The target is a DUF2513 domain-containing protein from Comamonadaceae: MKRDWDTMRSVLLEVESMTREKAFNFEYRAPIASDDPEAIRAVHAFMLEDHGYLKGIRAPTNGDDALLSPELTMAGADLLDSIRSQTVWDKMKEVAKARGVAIGFDSLAGLGKIAIAALLEN

The starting binder is a nanobody: EVQLVESGGGLVQPGGSLRLSCAASGFTFSDYDMSWVRQAPGKGLEWIGRISTSSNTGYNPSLQSLVTISRDNSKNTLYLQMNSLRAEDTATYYCARLGTLTDPTVYWGQGTTVTVSS

A model of the two together, with the target as the first chain:
Amino acid sequence: MKRDWDTMRSVLLEVESMTREKAFNFEYRAPIASDDPEAIRAVHAFMLEDHGYLKGIRAPTNGDDALLSPELTMAGADLLDSIRSQTVWDKMKEVAKARGVAIGFDSLAGLGKIAIAALLEN
Amino acid sequence: EVQLVESGGGLVQPGGSLRLSCAASGFTFSDYDMSWVRQAPGKGLEWIGRISTSSNTGYNPSLQSLVTISRDNSKNTLYLQMNSLRAEDTATYYCARLGTLTDPTVYWGQGTTVTVSS
């Protein structure tokens, strides 16, 4: 499944918004090959956990995957801080498209600088 | 109203076997995937395995040769069979009722303690 950065941002915001009790009792879950919107979100949570931006109890099966008790790591909080503003985020996507650059972890900082500079000019 | 009560913990010698039970009430047991999770003293939670509503299982690869999860829907009971126990298997063992796609809430039991010691 291809990364969707809007979905990744949305998952980070969702986990941040949870109280400790809600997060502890929460599960991201995806049946394999499901195209259900909740399953697609869960797969993005798994990608974030795989890369150290979320932590929790990873619970795969032969036909399902899950992340229980999700929590932001410090790296996840830092990533979210760089993309939290909707205005900045929308400009970053516009700049990336205009320059033919894929949004990724290596390009986020550069796109952010360009986006902020562009917003301040206007 | 959802209740999960683990039992069967206790002291066992290294190399021994133990079967844990989780009695479920307050929900339709057969409609939910179930899981076992453990926590060794001073450590984080470690996933053991998961069993679907149709009894398909998935296990933590590091534990797969040592554990078997089963369920008896007629008795509303989840089981964990552990074999060839080692001192590092000393932990509190929790059962959990997993969520669904539309209700992601997980419910946890109180835990049962297993001590593996000579």
């Amino acid at each position: 499944m291809k990364r969707d950065w809007d979905t990744m941002r949305s998952v980070l915001l969702e986990v941040e918004s949870m109280t400790r009790e809600k997060a502890f009792n929460f599960e991201y879950r995806a049946p394999i090959a499901s195209d259900d919107p909740e399953a697609i979100r869960a797969v993005h949570a798994f990608m974030l956990e795989d890369h150290g931006y979320l932590k929790g109890i990873r619970a795969p099966t032969n036909g399902d995957d899950a992340l229980l008790s999700p929590e932001l790591t410090m790296a996840g909080a830092d990533l979210l801080d760089s993309i939290r503003s909707q205005t900045v985020w929308d400009k970053m996507k516009e700049v990336a498209k205009a320059r033919g650059v894929a949004i990724g972890f290596d390009s986020l900082a550069g796109l952010g600088k360009i986006a902020i500079a562009a917003l301040l000019e206007n | 109203e959802v209740q999960l009560v683990e039992s069967g913990g206790g002291l066992v010698q290294p190399g021994g076997s133990l079967r844990l039970s989780c009695a479920a009430s307050g929900f339709t047991f057969s409609d939910y995937d179930m899981s076992w999770v453990r926590q060794a003293p001073g450590k984080g939670l470690e996933w053991i395995g998961r069993i679907s509503t149709s009894s398909n299982t998935g296990y933590n690869p590091s534990l797969q040769s040592l554990v078997t999860i089963s369920r008896d829907n007629s008795k509303n009971t989840l089981y964990l069979q552990m074999n060839s126990l080692r001192a590092e298997d000393t932990a509190t063992y929790y059962c959990a009722r997993l969520g669904t796609l539309t209700d992601p809430t997980v419910y946890w039991g109180q835990g049962t303690t297993v001590t593996v010691s000579s």

The site centres on target strands carrying E27, R29, I57, D64 and L68, along with helix residues F24 and N25 and the A59–T61 loop. All structures and binding outcomes here are computed predictions, not measurements.

Numbering is sequential along each chain, with no antibody scheme. Mutated residues belong to the binder, and their contact partners to the target. Each variant is compared with the parent sequence, the best design so far.

Problem: D33 in CDR1 forms a salt bridge with target R29, while V106 in CDR3 rests against N25, F26 and E27. Is D33→W with V106→S neutral for binding?

Solution: No, it is predicted to be very detrimental, and no reliable complex emerges. Losing a charge pair, a nonpolar contact or both could be responsible.

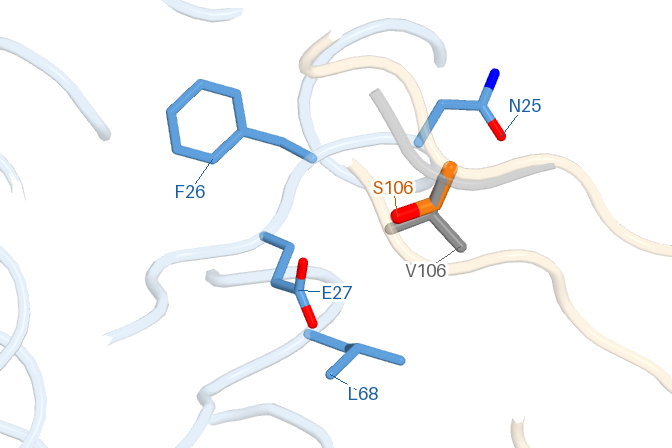
V106→S is overlaid on the parent's pose near target N25, F26 and E27, with the old side chain gray, the new one orange and the target blue. In every panel, a dashed line is a polar contact in that particular model; the text counts only contacts that most of the models share.

Problem: R50 in CDR2 pairs with target E27 and D64. In CDR3, the G99 backbone hydrogen-bonds to E27 and R29, which T100 only brushes. Do R50→K, G99→Y and T100→H tighten or loosen the modelled complex?

Solution: They loosen it greatly, leaving its geometry uncertain. Lysine keeps the charge but lacks arginine's spread of hydrogen-bond donors, and tyrosine may not fit where glycine sits.

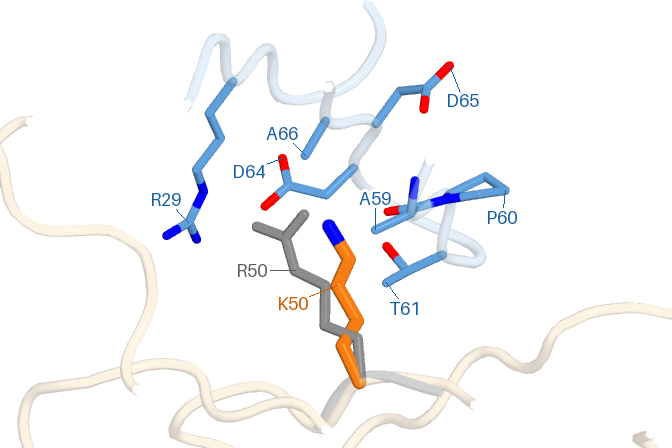
R50→K is overlaid on the parent's pose near target R29, T61 and D64.

Problem: Do R50→H and V106→F, which replace that same arginine and the valine against target N25–E27, make a weaker binder?

Solution: Yes, a far weaker one in the prediction, with no dependable pose. Histidine is shorter and mostly uncharged, so it probably cannot maintain the salt bridges.

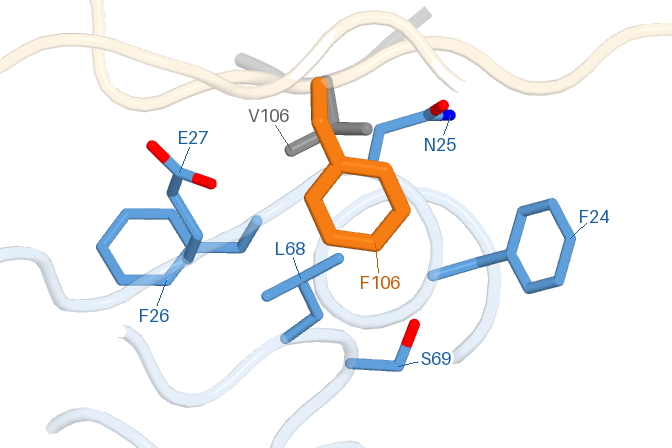
V106→F is shown with target N25, F26, E27 and L68.

Problem: G58 in CDR2 grazes target P60 and T61, as T100 does E27 and R29. Is G58→S with T100→E neutral?

Solution: No, predicted binding falls. S58 hydrogen-bonds to the P60 backbone and meets T61, while E100 finds no steady partner. These contacts do not explain the loss.

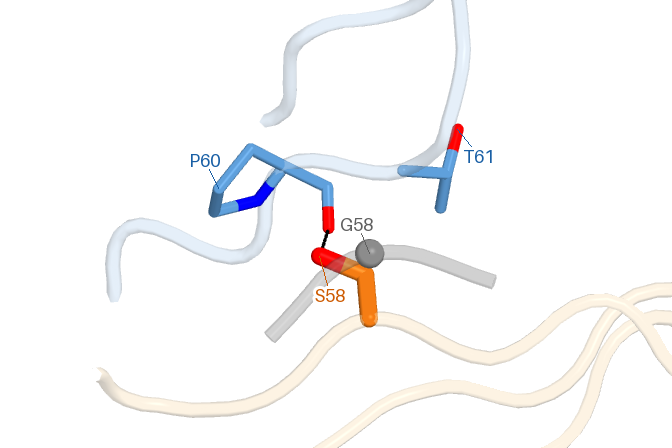
G58→S is shown beside target P60 and T61.

Problem: R50→V removes the partner of target E27 and D64, G58→N adds a side chain beside P60, and G99→L adds one beside E27 and R29. Does the complex tighten or loosen?

Solution: It loosens sharply in the model, which cannot place the binder reliably. Lost salt bridges and crowding at position 99 are both plausible causes.

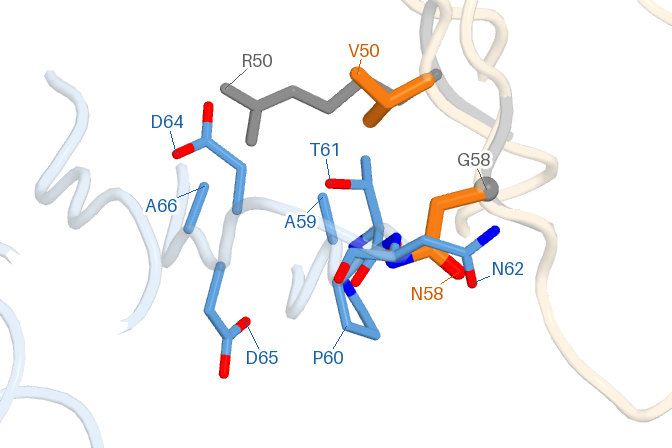
R50→V and G58→N are overlaid on the parent's pose near target P60, T61 and D64.

Problem: In CDR3, L98 touches target L68, P104 lies against F26, and V106 covers N25–E27. Are L98→E, P104→S and V106→I neutral together?

Solution: Yes, predicted binding is about the same, so the parent sequence stays. E98 forms a salt bridge with R29, I106 reaches L68, and the backbone bonds at 104 and 106 survive. Binder R50 loses its packing against R29 and its bond to A59, perhaps offsetting the gains.

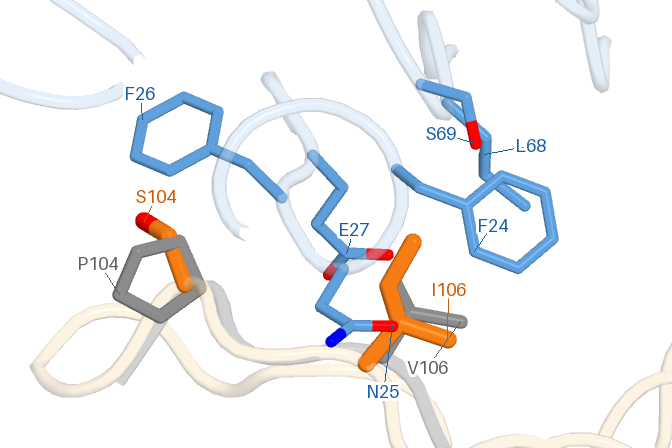
V106→I and P104→S are shown with target N25, F26, E27 and L68.

Problem: N56 in CDR2 has no steady target contact, whereas V106 sits on N25–E27. Do N56→D and V106→L weaken binding?

Solution: No, predicted binding is stronger, and this variant becomes the parent sequence. L106 keeps valine's contacts and extends to target L68, which binder W108 relinquishes. D56 still has no partner, so leucine's longer reach is the likelier explanation, though the two are not tested separately.

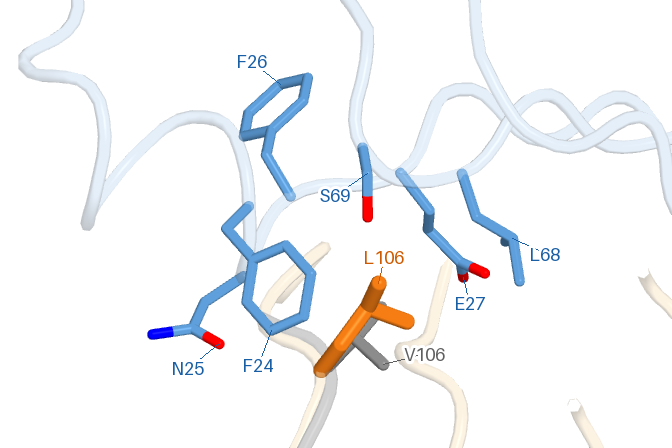
V106→L is shown with target N25, F26, E27 and L68.

Problem: In this parent, L101 in CDR3 lies against target D36, E38 and A39, and G99 still bonds to E27 and R29. Is G99→K with L101→T neutral?

Solution: No, the predicted loss is large, with no trustworthy pose. Lysine may bring both bulk and an unwelcome positive charge close to R29.

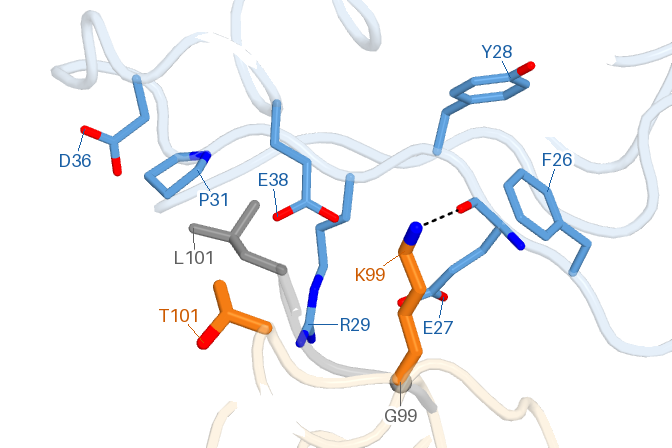
G99→K and L101→T are shown with target E27, R29, D36 and E38.

Problem: G58→N alters the light contact with target P60 and T61, and L101→P replaces the leucine on D36, E38 and A39. Does the modelled complex tighten or loosen?

Solution: It loosens greatly. N58 bonds to the P60 backbone and touches T61, but P101 only skims E38. Proline probably costs packing and may distort CDR3.

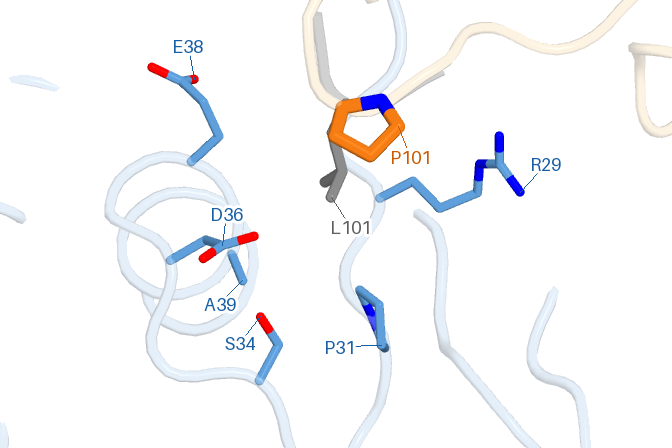
L101→P is shown with target D36, E38 and A39.

Problem: L101 contacts target D36, E38 and A39, P104 contacts F26 and E27, and L106 spans N25–E27 and L68. Do L101→Y, P104→W and L106→I make a weaker binder?

Solution: Yes, a much weaker one by prediction. Y101 moves onto R29–P31 and bonds to D64, W104 adds Y28 and E38, and I106 keeps leucine's partners. Binder W108 loses its bond to the F24 backbone, which may signal strain, but the contacts offer no clear explanation.

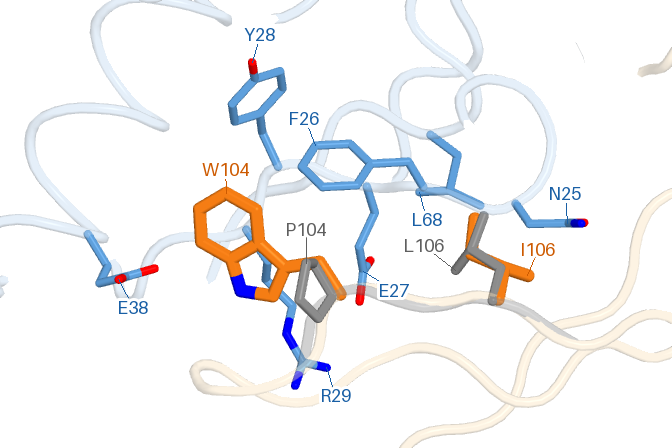
L106→I and P104→W are shown with target F26, E27, Y28, E38 and L68.

Problem: G58 sits near target P60 and T61, L98 on L68, and L101 on D36, E38 and A39. Is combining G58→N, L98→T and L101→H neutral?

Solution: No, it is computed to be highly detrimental. N58 touches T61 and T98 hydrogen-bonds to R29, but H101 hardly reaches D36 and E38. The new contacts seem a poor exchange for the leucines' packing.

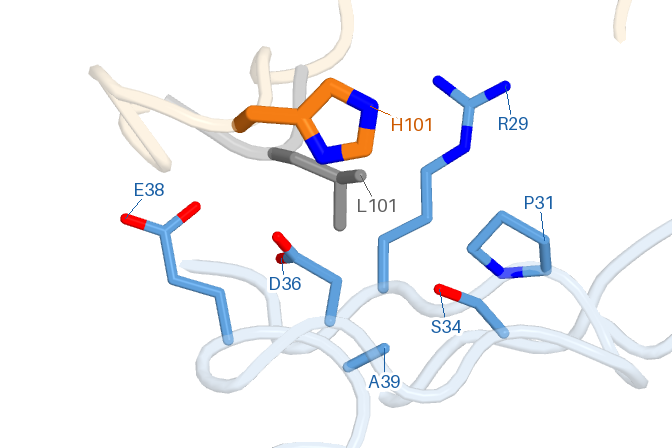
L101→H is shown with target D36, E38 and A39.

Problem: R50 now pairs with target D64, bonds to the A59 backbone and touches T61, while P104 lies on F26 and E27. Do R50→W and P104→V tighten or loosen the complex?

Solution: The modelled complex is far looser and has no settled arrangement. Tryptophan cannot replace the salt bridge, and its rigid ring may fit poorly here.

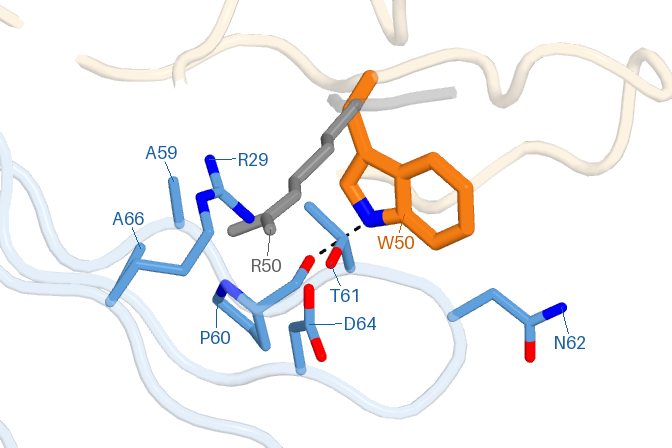
R50→W is shown with target A59, T61 and D64.

Problem: D33 holds target R29 through its charge, and G99 holds E27 and R29 through its backbone. Do D33→Y and G99→L weaken binding?

Solution: Yes, severely, according to a prediction that yields no credible pose. Both mutations could disturb the grip on R29, by removing its counter-charge or by crowding it.

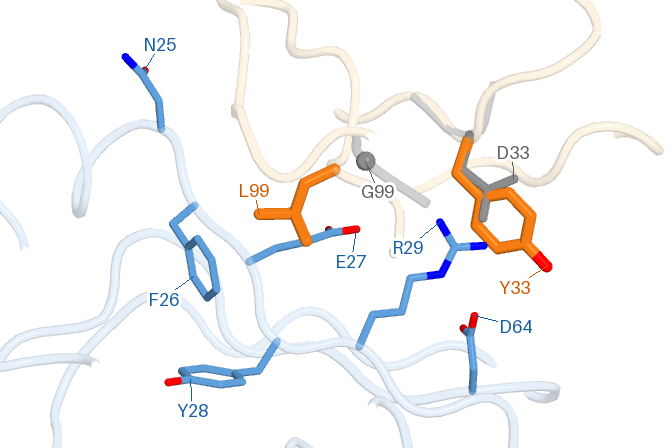
G99→L and D33→Y are overlaid on the parent's pose near target E27, R29 and D64.

Problem: L101→Y changes the residue on target D36, E38 and A39, and P104→H the one on F26 and E27. Is the pair neutral?

Solution: No, it is predicted to be beneficial, and both mutations enter the parent sequence. Y101 lies along R29, A30 and P31. H104 retains the F26 contact and backbone pairing with E27, adding hydrogen bonds to E38 and the E27 backbone. A flat ring on the strand and a donor near acidic residues may both help. The earlier loss with Y101 therefore probably reflects its companions, W104 and I106.

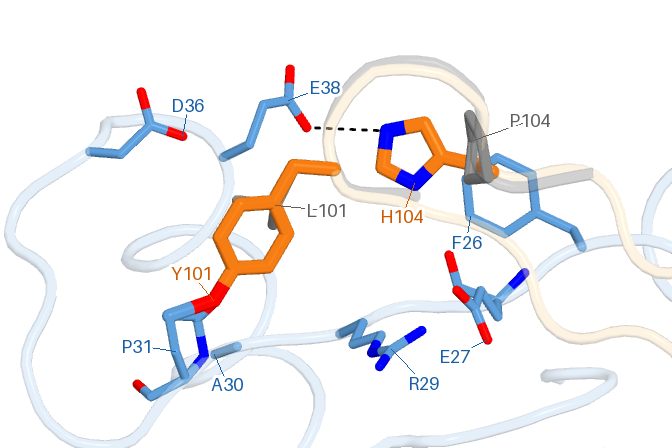
L101→Y and P104→H are shown with target F26, E27, R29, P31 and E38.

Problem: T105 in CDR3 just brushes target N25, and L106 covers N25–E27 and L68. Do T105→Y and L106→I tighten or loosen the complex?

Solution: Neither; modelled binding is about the same, and they are not kept. Y105 rests on N25 and hydrogen-bonds to it, while I106 preserves leucine's contacts. An added hydrogen bond may gain little when it merely replaces one to water.

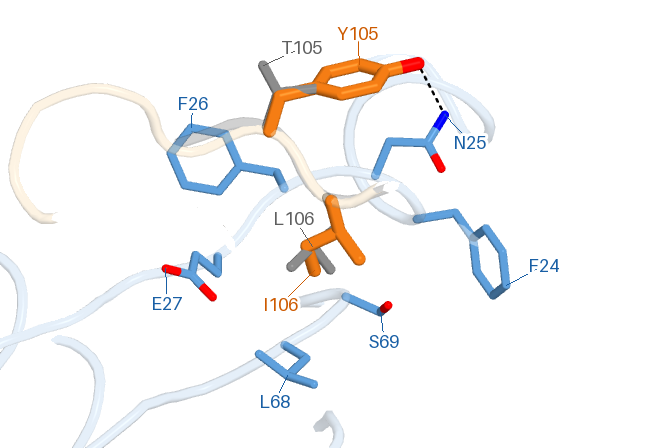
L106→I and T105→Y are shown with target N25, F26, E27 and L68.

Problem: R50 engages target A59, T61 and D64, and G99 bonds to E27 and R29. Do R50→K and G99→M make a weaker binder?

Solution: Yes, predicted binding is far weaker, and the binder's placement is unresolved. Keeping the positive charge again fails to rescue the combination, but both K50 variants also replace G99, so lysine alone cannot be blamed.

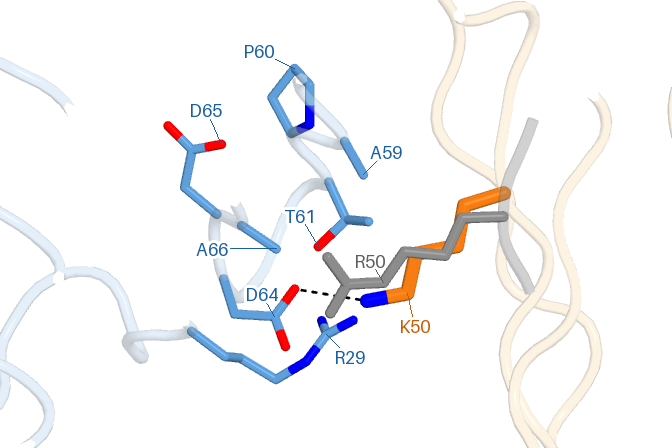
R50→K is shown with target A59, T61 and D64.

Problem: M34 and S35 in CDR1 have no steady target contact, and G58 grazes P60 and T61. Are M34→F, S35→T and G58→N neutral?

Solution: No, they improve predicted binding and join the parent sequence. N58 bonds to the P60 backbone and rests on T61, T35 brushes L68, and F34 has no steady partner. Binder V37 now meets I57, although binder L45 leaves F24. N58 also appears in losing variants, so any benefit it brings can be outweighed, and the CDR1 mutations may help by adjusting the nanobody's own packing.

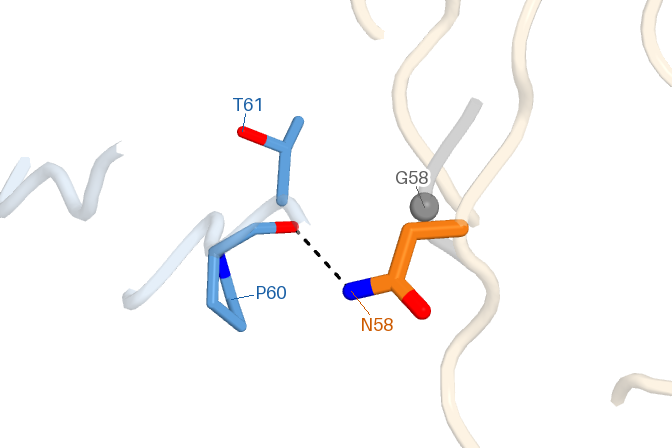
G58→N is shown beside target P60 and T61.

Problem: Y101 covers target R29–P31 and now hydrogen-bonds to D64, while T105 skims N25. Do Y101→Q and T105→P tighten or loosen the modelled complex?

Solution: They loosen it greatly. Q101 retains only P31, and P105 still skims N25. Binder H104 loses its F26 contact and backbone pairing with E27, and binder L98 leaves L68. Removing the ring probably costs packing, while proline may bend the neighbouring backbone out of line.

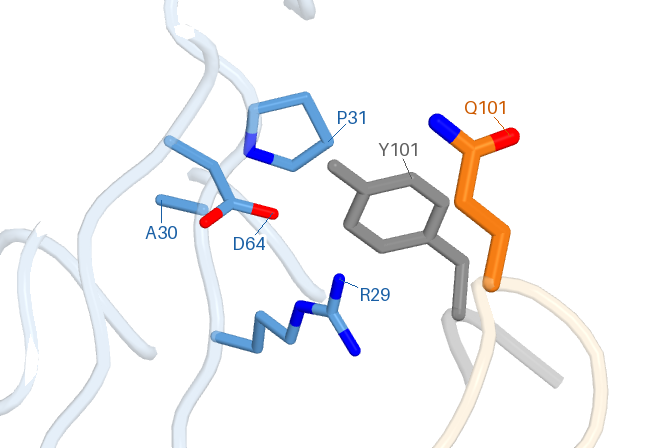
Y101→Q is shown with target R29, A30, P31 and D64.

Problem: D33 pairs with target R29, Y101 contacts R29–P31 and D64, and L106 spans N25–E27 and L68. Do D33→W, Y101→K and L106→V weaken binding?

Solution: Yes, by a large predicted margin. W33 touches R29, T61 and D64 without a salt bridge, K101 turns to pair with D36, and V106 loses F26 and L68. The new charge pair apparently cannot repay these losses.

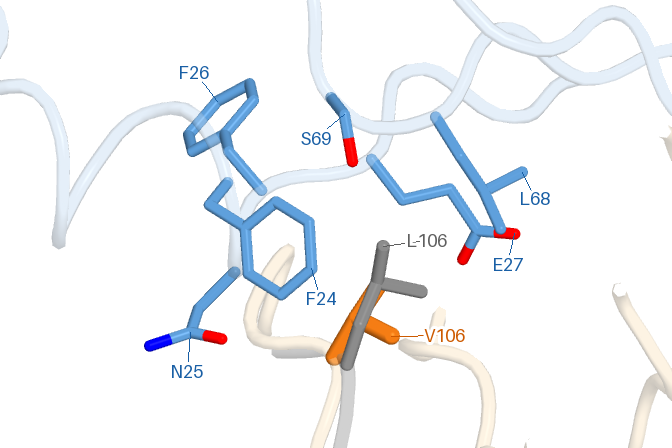
L106→V is shown with target N25, F26, E27 and L68.

The best design carries M34→F, S35→T, N56→D, G58→N, L101→Y, P104→H and V106→L. It has a confidently modelled interface and is predicted to bind far better than the start.

Its sequence is: EVQLVESGGGLVQPGGSLRLSCAASGFTFSDYDFTWVRQAPGKGLEWIGRISTSSDTNYNPSLQSLVTISRDNSKNTLYLQMNSLRAEDTATYYCARLGTYTDHTLYWGQGTTVTVSS

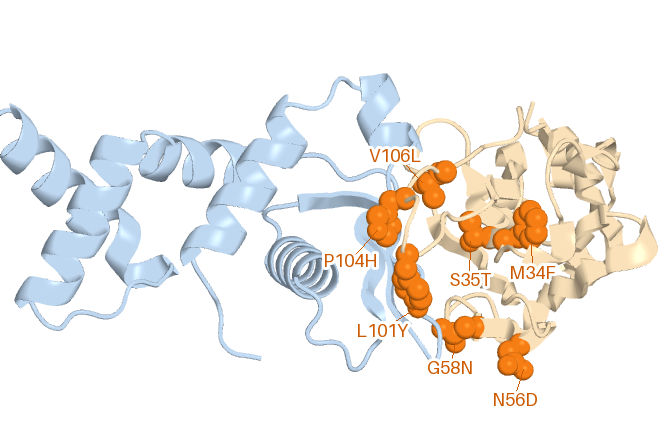
The final complex shows the target in pale blue and the binder in pale orange, with side chains that differ from the start as orange spheres.

The predictions favor a binder whose CDR3 backbone hydrogen-bonds along target N25, E27 and R29, through positions 106, 104 and 99. They favor keeping glycine at 99, aspartate at 33 opposite target R29, and arginine at 50 opposite target D64. Every variant replacing one of these three fares far worse, although each also carries other mutations.

Around that core, the preferred binder has tyrosine at 101 over target R29–P31, histidine at 104 beside F26 and E27, and asparagine at 58 against P60 and T61. Position 106 suits an aliphatic side chain long enough to reach target L68, with leucine retained and isoleucine tolerated in some combinations. Binder framework residues V37, L45, W47 and W108 supply a nonpolar surface around target I57.

The predictions argue against combinations that put proline at 101 or 105, tryptophan at 104, or threonine, histidine, glutamine or lysine at 101. Extra contacts alone are a poor guide, and the modelled gains come only where the charge pairs with target R29 and D64 and the CDR3 backbone bonds stay in place.